Designing a nanobody against UPF0102 protein JSR17_00070

Target, UPF0102 protein JSR17_00070 from Pseudomonadota: MFKEPPFSPKPTHLEGKKQSPTQSKGHFAETLALEYLQKNGLKYITRQFSCKMGEIDLIMQDINEVVFVEVRSLTNPQYGEPFETITYGKQRKILRTARYFLHCYPWTNEYSARIDVVSISGNQLNPKITWIPNAFGVE

Starting nanobody (both chains are numbered sequentially, with no antibody scheme): EVQLVESGGGLVQAGGSLRLSCAASGSISSADFIGWYRQAPGKQRVVVASIRSNGSLRYSNSVKGRFTISRDNAKNTVYLQMNSLKPEDTAVYYCWLFEIDADDYWGQGTQVTVSS

Structure prediction before any mutation:
């Protein structure tokens, strides 16, 4: 149960600057991940939550969990490789940004939290989506 | 690097009180958050209470009205006054300090056991 939609976190300033080709590809992958997760029952909270230390691509709700989602777009979709392991440094940034979110928004006190990874491979006509729930620990 | 040392845990009867202390090896006045988490057996570590850099306080719903977090910046110490304790409060309590430009710091924990 989600008591109220959160007020948007302090957003990264995206206006006034057109997306680069790389950012446009990431936005496409993020949109696919969002739609996929919604089809699987997760509810949208916010996207591109950022602070000084990092950014969380998507934040979703699964029943009584806040789900922080890292979306990855693989650079060689023709090979269909398993997604690359996220580095310890990247994992640490995601975890710290997630804790920051949880402490900025007190409504989350009643929820547990987890981190999921969604990898998008293939091309825009034939995307393959791989969803890894609880991909690494929140602790 | 900041080291955090908790004290004040122990065994207490339901309805009783305990006061936890967390001594920091460095200044706590610049922390973005400082506070307490707890971990019950077989459960994930969850927030209990915290103090934001602007002084605002946060309490989980399960402890609101019973627990009070405070700090003494001169002593680099944060406190958790726990009143009206319940068996559900049994857990290891961890002090936590968060700095946006550095890292998270955790104490080793202090056990609180509330007997019925």
């Amino acid at each position: 149960m989600f008591k109220e939609p959160p007020f948007s976190p302090k957003p990264t300033h995206l206006e006034g600057k057109k997306q680069s080709p790389t950012q446009s590809k990431g936005h496409f992958a993020e949109t696919l991940a969002l739609e996929y997760l919604q089809k699987n029952g997760l509810k949208y909270i916010t996207r591109q939550f950022s602070c000084k230390m990092g950014e969380i691509d998507l934040i979703m709700q699964d029943i009584n969990e806040v789900v922080f989602v890292e979306v990855r777009s693989l650079t060689n979709p023709q090979y269909g490789e398993p997604f690359e392991t996220i580095t310890y440094g990247k994992q640490r940034k995601i975890l710290r940004t997630a804790r920051y979110f949880l402490h900025c928004y007190p409504w989350t006190n009643e929820y547990s939290a987890r981190i999921d990874v969604v990898s998008i491979s293939g091309n825009q006509l034939n995307p393959k989506i791989t969803w890894i729930p609880n991909a690494f620990g929140v602790e | 690097e900041v080291q955090l040392v908790e004290s004040g845990g122990g065994l207490v009867q339901a309805g009783g009180s305990l006061r936890l202390s967390c001594a920091a090896s460095g200044s706590i006045s610049s922390a973005d958050f400082i506070g307490w988490y707890r971990q019950a057996p077989g459960k994930q570590r969850v927030v209990v209470a915290s103090i934001r850099s602007n002084g605002s306080l946060r309490y989980s719903n399960s402890v609101k009205g019973r627990f009070t977090i405070s700090r003494d910046n001169a002593k680099n110490t944060v406190y958790l006054q726990m009143n009206s304790l319940k068996p559900e409060d049994t857990a290891v309590y961890y002090c936590w300090l968060f700095e946006i430009d550095a890292d998270d710091y955790w104490g080793q924990g202090t056990q609180v056991t509330v007997s019925s």

However plausible they look, all structures and binding effects here are predicted, not measured.

1. What does R58W/I100V do to the starting nanobody, our first incumbent? Binder R58 hydrogen-bonds to the backbone of target L102 and touches N109, while binder I100 rests against target M53 and Y100. Result: The variant scores below the incumbent and cannot be placed reliably on the target. Tryptophan may be unable to replace arginine's polar contact here, though the shorter valine could also matter.

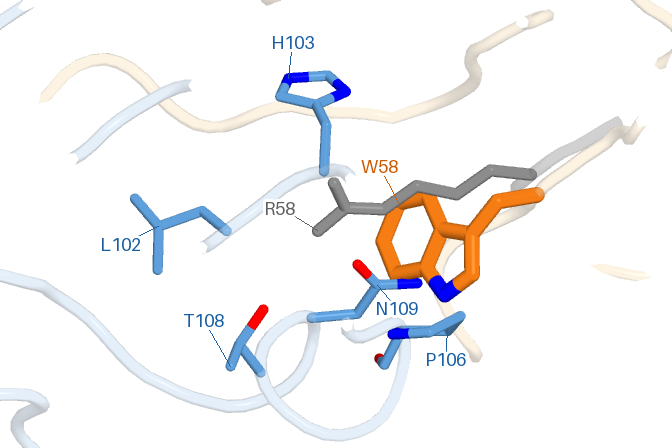
R58W overlaid on the earlier pose near target L102 and N109, with the old side chain gray, the new one orange and target residues blue. Here and below, any dashes link polar atoms that lie close in one sampled model; the text goes by what most predictions agree on, which may be fewer bonds.

2. How does R52K/D104F compare? Binder R52 lies against target C104, and binder D104 forms salt bridges with target R96 and R99. Result: The modelled interaction gets weaker, leaving no dependable pose. Lysine keeps the charge at 52, but phenylalanine cannot pair with arginines, making D104F the likelier cause.

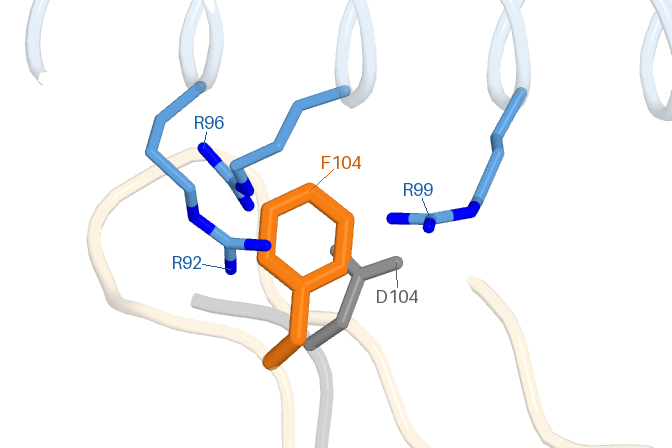
D104F overlaid on the earlier pose, beside target R92, R96 and R99.

3. What happens with F33L/I100Y? The ring of binder F33 meets target Y100 and H103, and binder I100 touches target M53 and Y100. Result: This design is less likely to bind, by the model, and its placement is uncertain. Leucine gives up a flat aromatic face and tyrosine adds bulk, so either could spoil the fit.

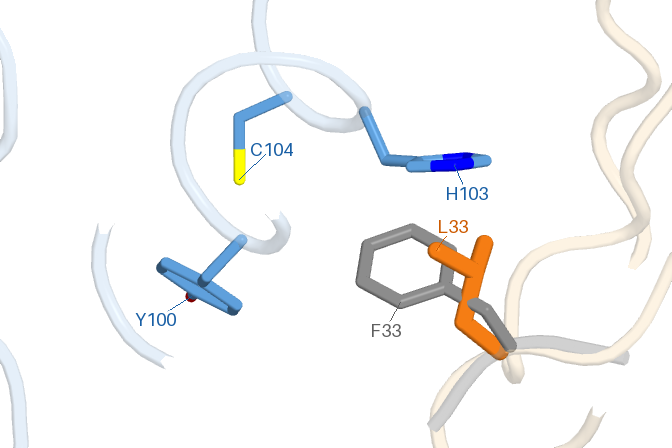
F33L overlaid on the earlier pose, near target Y100, H103 and C104.

4. What comes of R58Y/D104Y? Binder R58 reaches target L102 and N109, while binder D104 pairs with target R96 and R99. Result: The incumbent stays, as the variant scores below it without settling into a clear pose. Both swaps remove a charge involved in polar contacts, which may explain the drop.

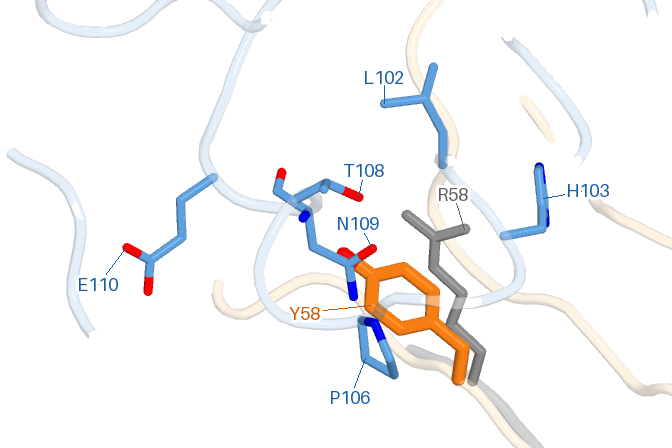
R58Y overlaid on the earlier pose, near target L102, N109 and E110.

5. Where does S56N/D101E leave the design? Binder S56, in CDR2, has no steady target contact, and binder D101, in CDR3, forms a salt bridge with target K52. Result: It scores above the incumbent and replaces it. The longer E101 keeps the salt bridge, and N56 still makes no lasting contact, so the contacts do not explain the gain.

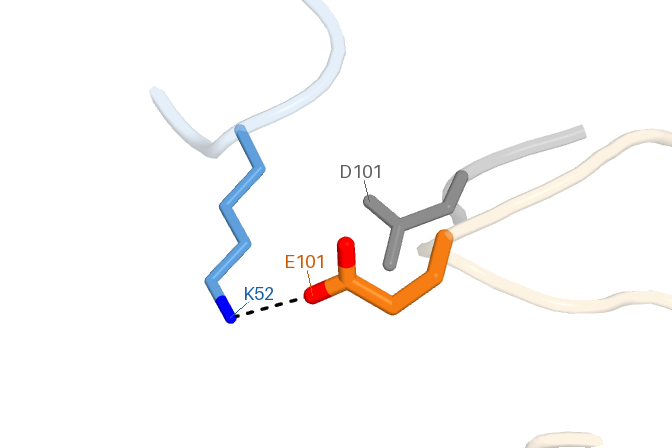
D101E beside target K52.

6. What does R58W/I100V do on this background? Binder R58 now touches target H103 and hydrogen-bonds to T108, N109 and the L102 backbone. Binder I100 meets target K52 and Y100. Result: The modelled interaction gets much weaker, and no trustworthy pose emerges. Arginine supports a hydrogen-bond network here that tryptophan probably cannot reproduce.

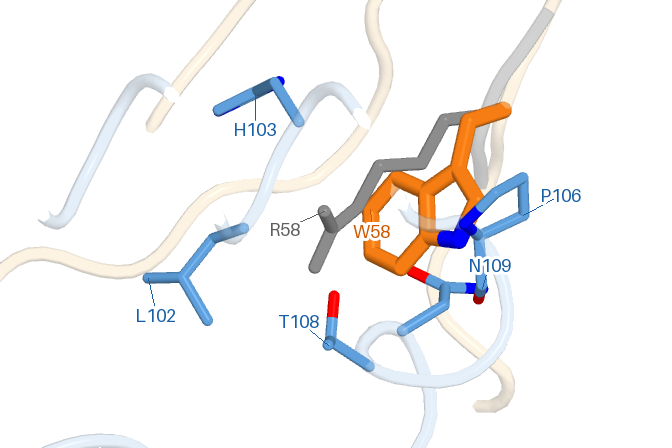
R58W overlaid on the earlier pose, near target L102, T108 and N109.

7. How does S50L/R52H fare? In CDR2, binder S50 hydrogen-bonds to target H103, and binder R52 lies against target C104, bonding to its backbone. Result: By the model, the variant is more likely to bind, and it becomes the incumbent. The pose shifts. Binder H52 sits against target P6 and F7 and hydrogen-bonds to Y100, while binder L50 grazes target F7 and H103. Binder D32 gains a salt bridge with target K52, binder F33 reaches target F7, and binder N56 bonds to the target's P6 backbone. Binder R58 loses its hydrogen bonds to target L102, T108 and N109. Covering the nonpolar P6 and F7 plausibly helps outweigh that loss, though neither swap can be credited alone.

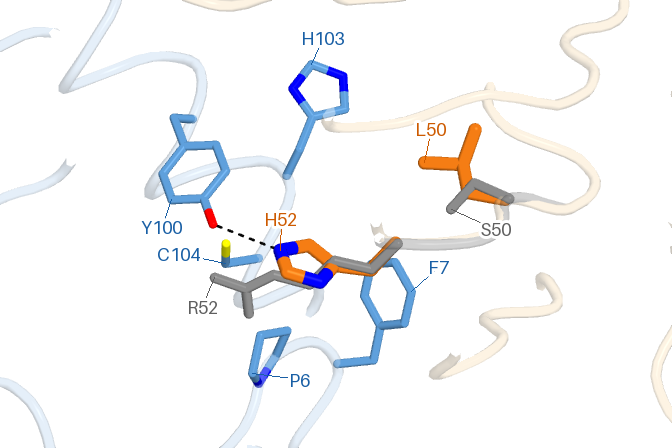
S50L/R52H near target P6, F7, Y100 and H103, with the old binder overlaid on the new pose.

8. What follows from F33Y/R58G? Binder F33 nestles among target F7, Y100, H103 and C104, and binder R58 now lies along target F7 and P106. Result: The variant scores far below the incumbent, with no reliable placement. Glycine removes the side chain covering that patch, and tyrosine's hydroxyl may crowd the space around 33.

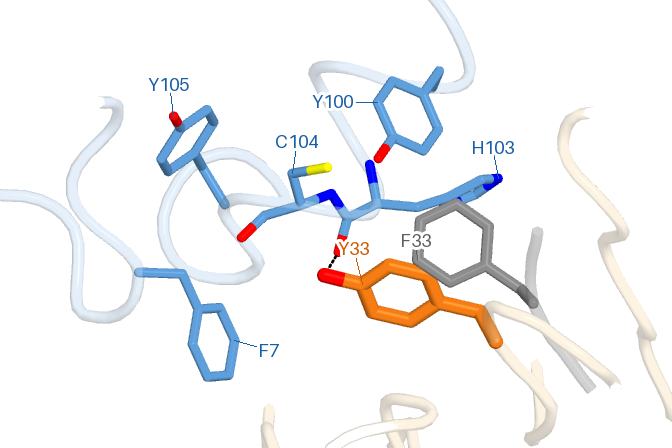
F33Y among target F7, Y100, H103 and C104.

9. What is the effect of R58S/E101Y? Binder R58 contacts target F7 and P106, and binder E101 leans on target K52. Result: Binding becomes much less likely, by the model, and the pose is unresolved. Serine is probably too small to cover the patch, while tyrosine removes a negative charge near the lysine.

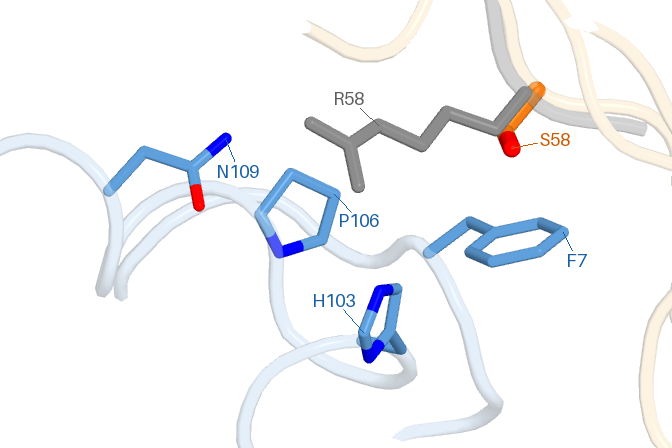
R58S overlaid on the earlier pose, near target F7 and P106.

10. What does L50E/D104R bring? Binder L50 brushes target F7 and H103, and binder D104 is salt-bridged to target R96 and R99. Result: A much weaker modelled interaction, with no convincing pose. Arginine at 104 would face like charges, and glutamate at 50 would put a charge beside a nonpolar ring.

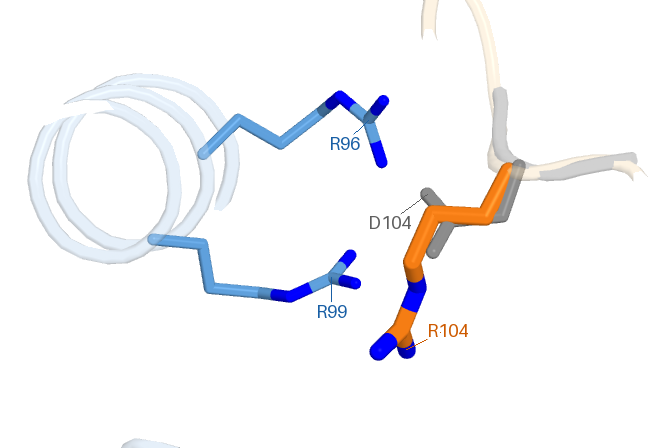
D104R overlaid on the earlier pose, beside target R96 and R99.

11. What does R58W/I100V do to the present incumbent? Binder R58 touches target F7 and P106. Binder I100 contacts target C51, K52, M53, R96 and Y100, and its backbone hydrogen-bonds to R96. Result: The modelled interaction gets stronger, and both swaps are carried forward. W58 and V100 keep those same partners. Binder E101 adds contact with target M53, and the backbone of binder D103 bonds to target R96. The contrast with rounds 1 and 6 probably reflects the shifted pose: position 58 has no hydrogen bonds left to lose and faces a ring and a proline, which suit tryptophan. Valine may also contribute.

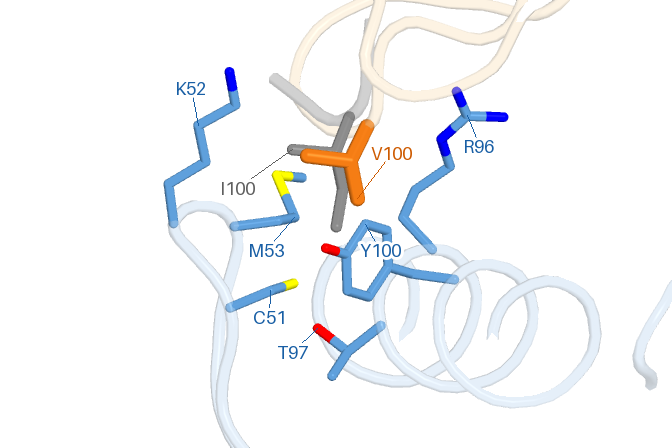
I100V among target C51, K52, M53, R96 and Y100.

12. How does D32F/L57I compare? Binder D32, in CDR1, forms a salt bridge with target K52 and touches Y100, while binder L57 only skims target F7. Result: It scores far below the incumbent and lacks a dependable pose. Losing the charge pair seems a likelier cause than the modest change of shape at 57.

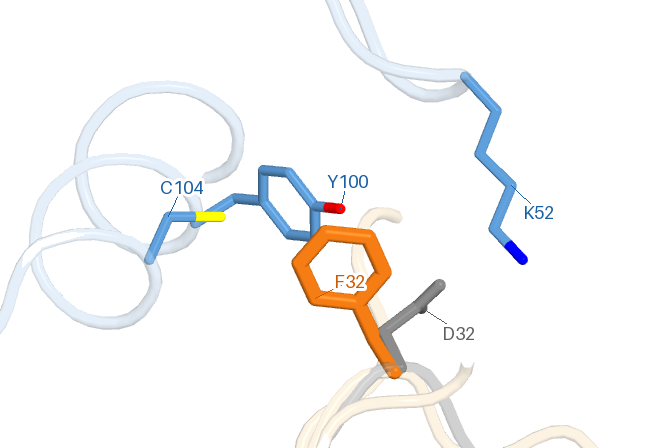
D32F overlaid on the earlier pose, near target K52 and Y100.

13. What happens with V100G/E101K? Binder V100 sits among target C51, K52, M53, R96 and Y100, and binder E101 touches target K52 and M53. Result: The design is far less likely to bind, by the model, and its position is unclear. Glycine would leave a gap and loosen the loop, while the new lysine may repel target K52.

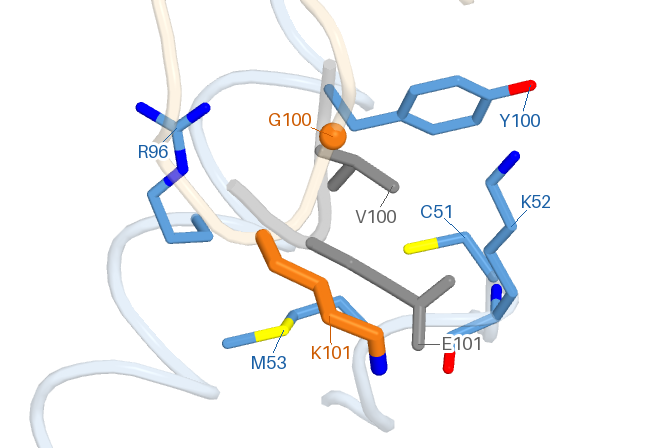
V100G/E101K overlaid on the earlier pose, near target K52, M53, R96 and Y100.

14. What comes of F98L/E99K? In CDR3, binder F98 lies against target R96, R99 and Y100, and the backbone of binder E99 hydrogen-bonds to target R96. Result: The modelled interaction weakens sharply, with no credible pose. Leucine offers less surface than the ring. Lysine could keep a backbone bond but brings positive charge near the arginines.

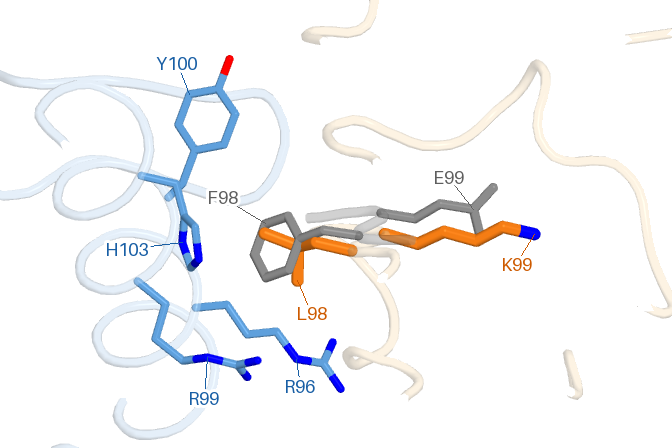
F98L/E99K near target R96, R99 and Y100.

15. How does E99T/D104Q fare? Binder E99 holds target R96 through its backbone, and binder D104 pairs with target R96 and R99. Result: The variant scores far below the incumbent, and its docking is uncertain. Both replacements are polar but neutral, suggesting that this area needs negative charge.

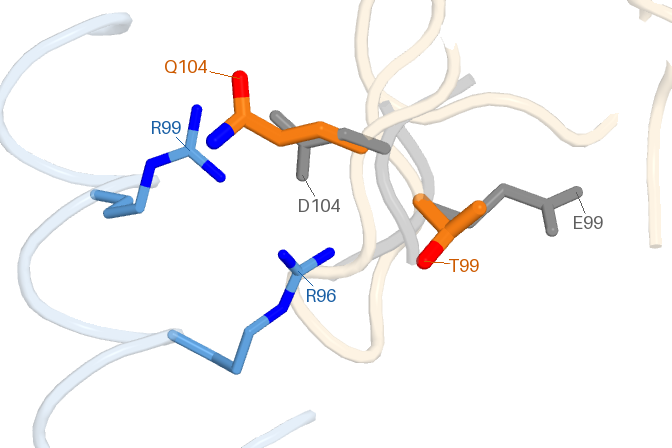
E99T/D104Q overlaid on the earlier pose, beside target R96 and R99.

16. What is the effect of D32N/D104Y? Binder D32 pairs with target K52, and binder D104 with target R96 and R99. Result: By the model, binding is much less likely, and no firm pose appears. Neither replacement can form a salt bridge, and either loss could be responsible.

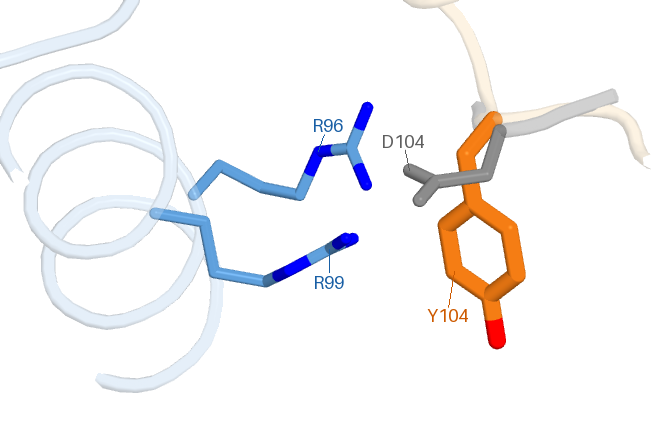
D104Y overlaid on the earlier pose, beside target R96 and R99.

17. What follows from N56Q/D104N? Binder N56 touches target F7, and binder D104 bridges to target R96 and R99. Result: The modelled interaction gets far weaker, without a reliable pose. Asparagine keeps aspartate's shape but not its charge, again pointing to charge at 104, although the longer glutamine at 56 may share the blame.

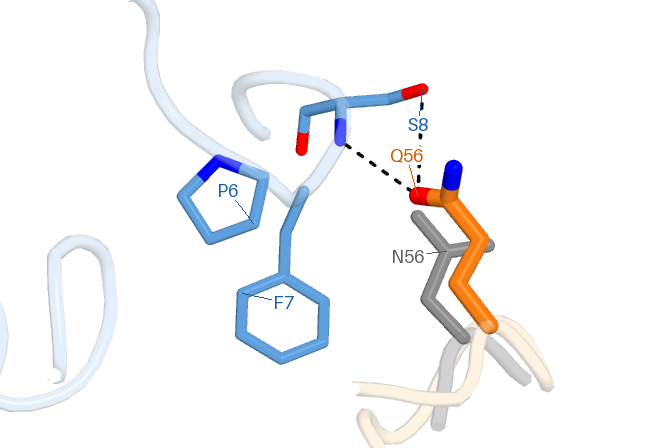
N56Q near target P6, F7 and S8.

18. What does H52M/W58R do? Binder H52 meets target P6 and F7 and hydrogen-bonds to Y100, while binder W58 covers target F7 and P106. Result: The variant scores far below the incumbent and cannot be placed with confidence. Arginine at 58 was tolerated before round 11, so suspicion falls more on methionine, which lacks histidine's ring and hydrogen bonding.

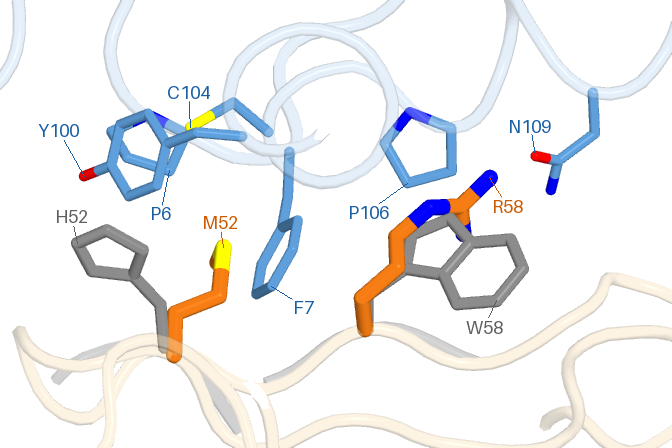
H52M/W58R overlaid on the earlier pose, near target P6, F7, Y100 and P106.

The best design overall is the incumbent from round 11, carrying S50L/R52H/S56N/R58W/I100V/D101E. It scores far above the start and has a confidently predicted interface.

Final nanobody: EVQLVESGGGLVQAGGSLRLSCAASGSISSADFIGWYRQAPGKQRVVVALIHSNGNLWYSNSVKGRFTISRDNAKNTVYLQMNSLKPEDTAVYYCWLFEVEADDYWGQGTQVTVSS

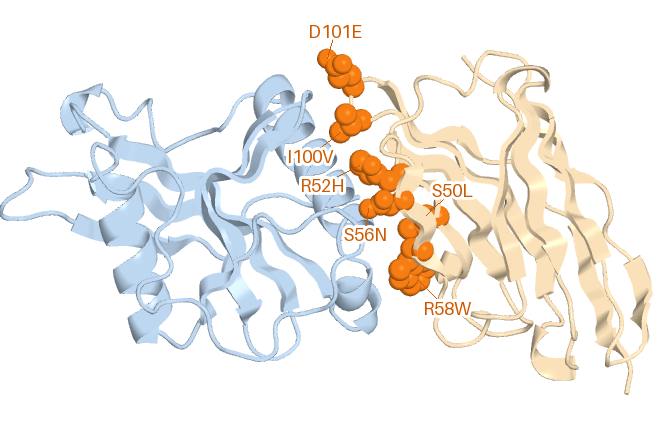
The whole final complex, with the target pale blue, the binder pale orange and side chains that differ from the start as orange spheres.

What does this target want? Since swaps came in pairs, preferences at single positions remain inferences. The predictions favor acidic side chains facing its basic residues: binder D104 against target R96 and R99, and binder D32 and E101 near target K52. Binder E99, V100 and D103 also hold target R96 through their backbones.

They favor rings and nonpolar side chains elsewhere. Binder F33 and F98 meet the target helix around Y100, and binder Y37 and W96 engage target H103. Binder L50, H52 and W58 cover the patch formed by target P6, F7 and P106, with histidine also bonding to target Y100. A compact branched residue at binder position 100 suits the site by target C51 and M53.

The predictions argue against neutralizing or reversing those acids, trading the binder's rings at 33, 52 and 98 for aliphatic chains, or leaving position 58 or 100 with little or no side chain. Tryptophan at 58, paired with valine at 100, is favored only once the pose turns it toward target F7 and P106.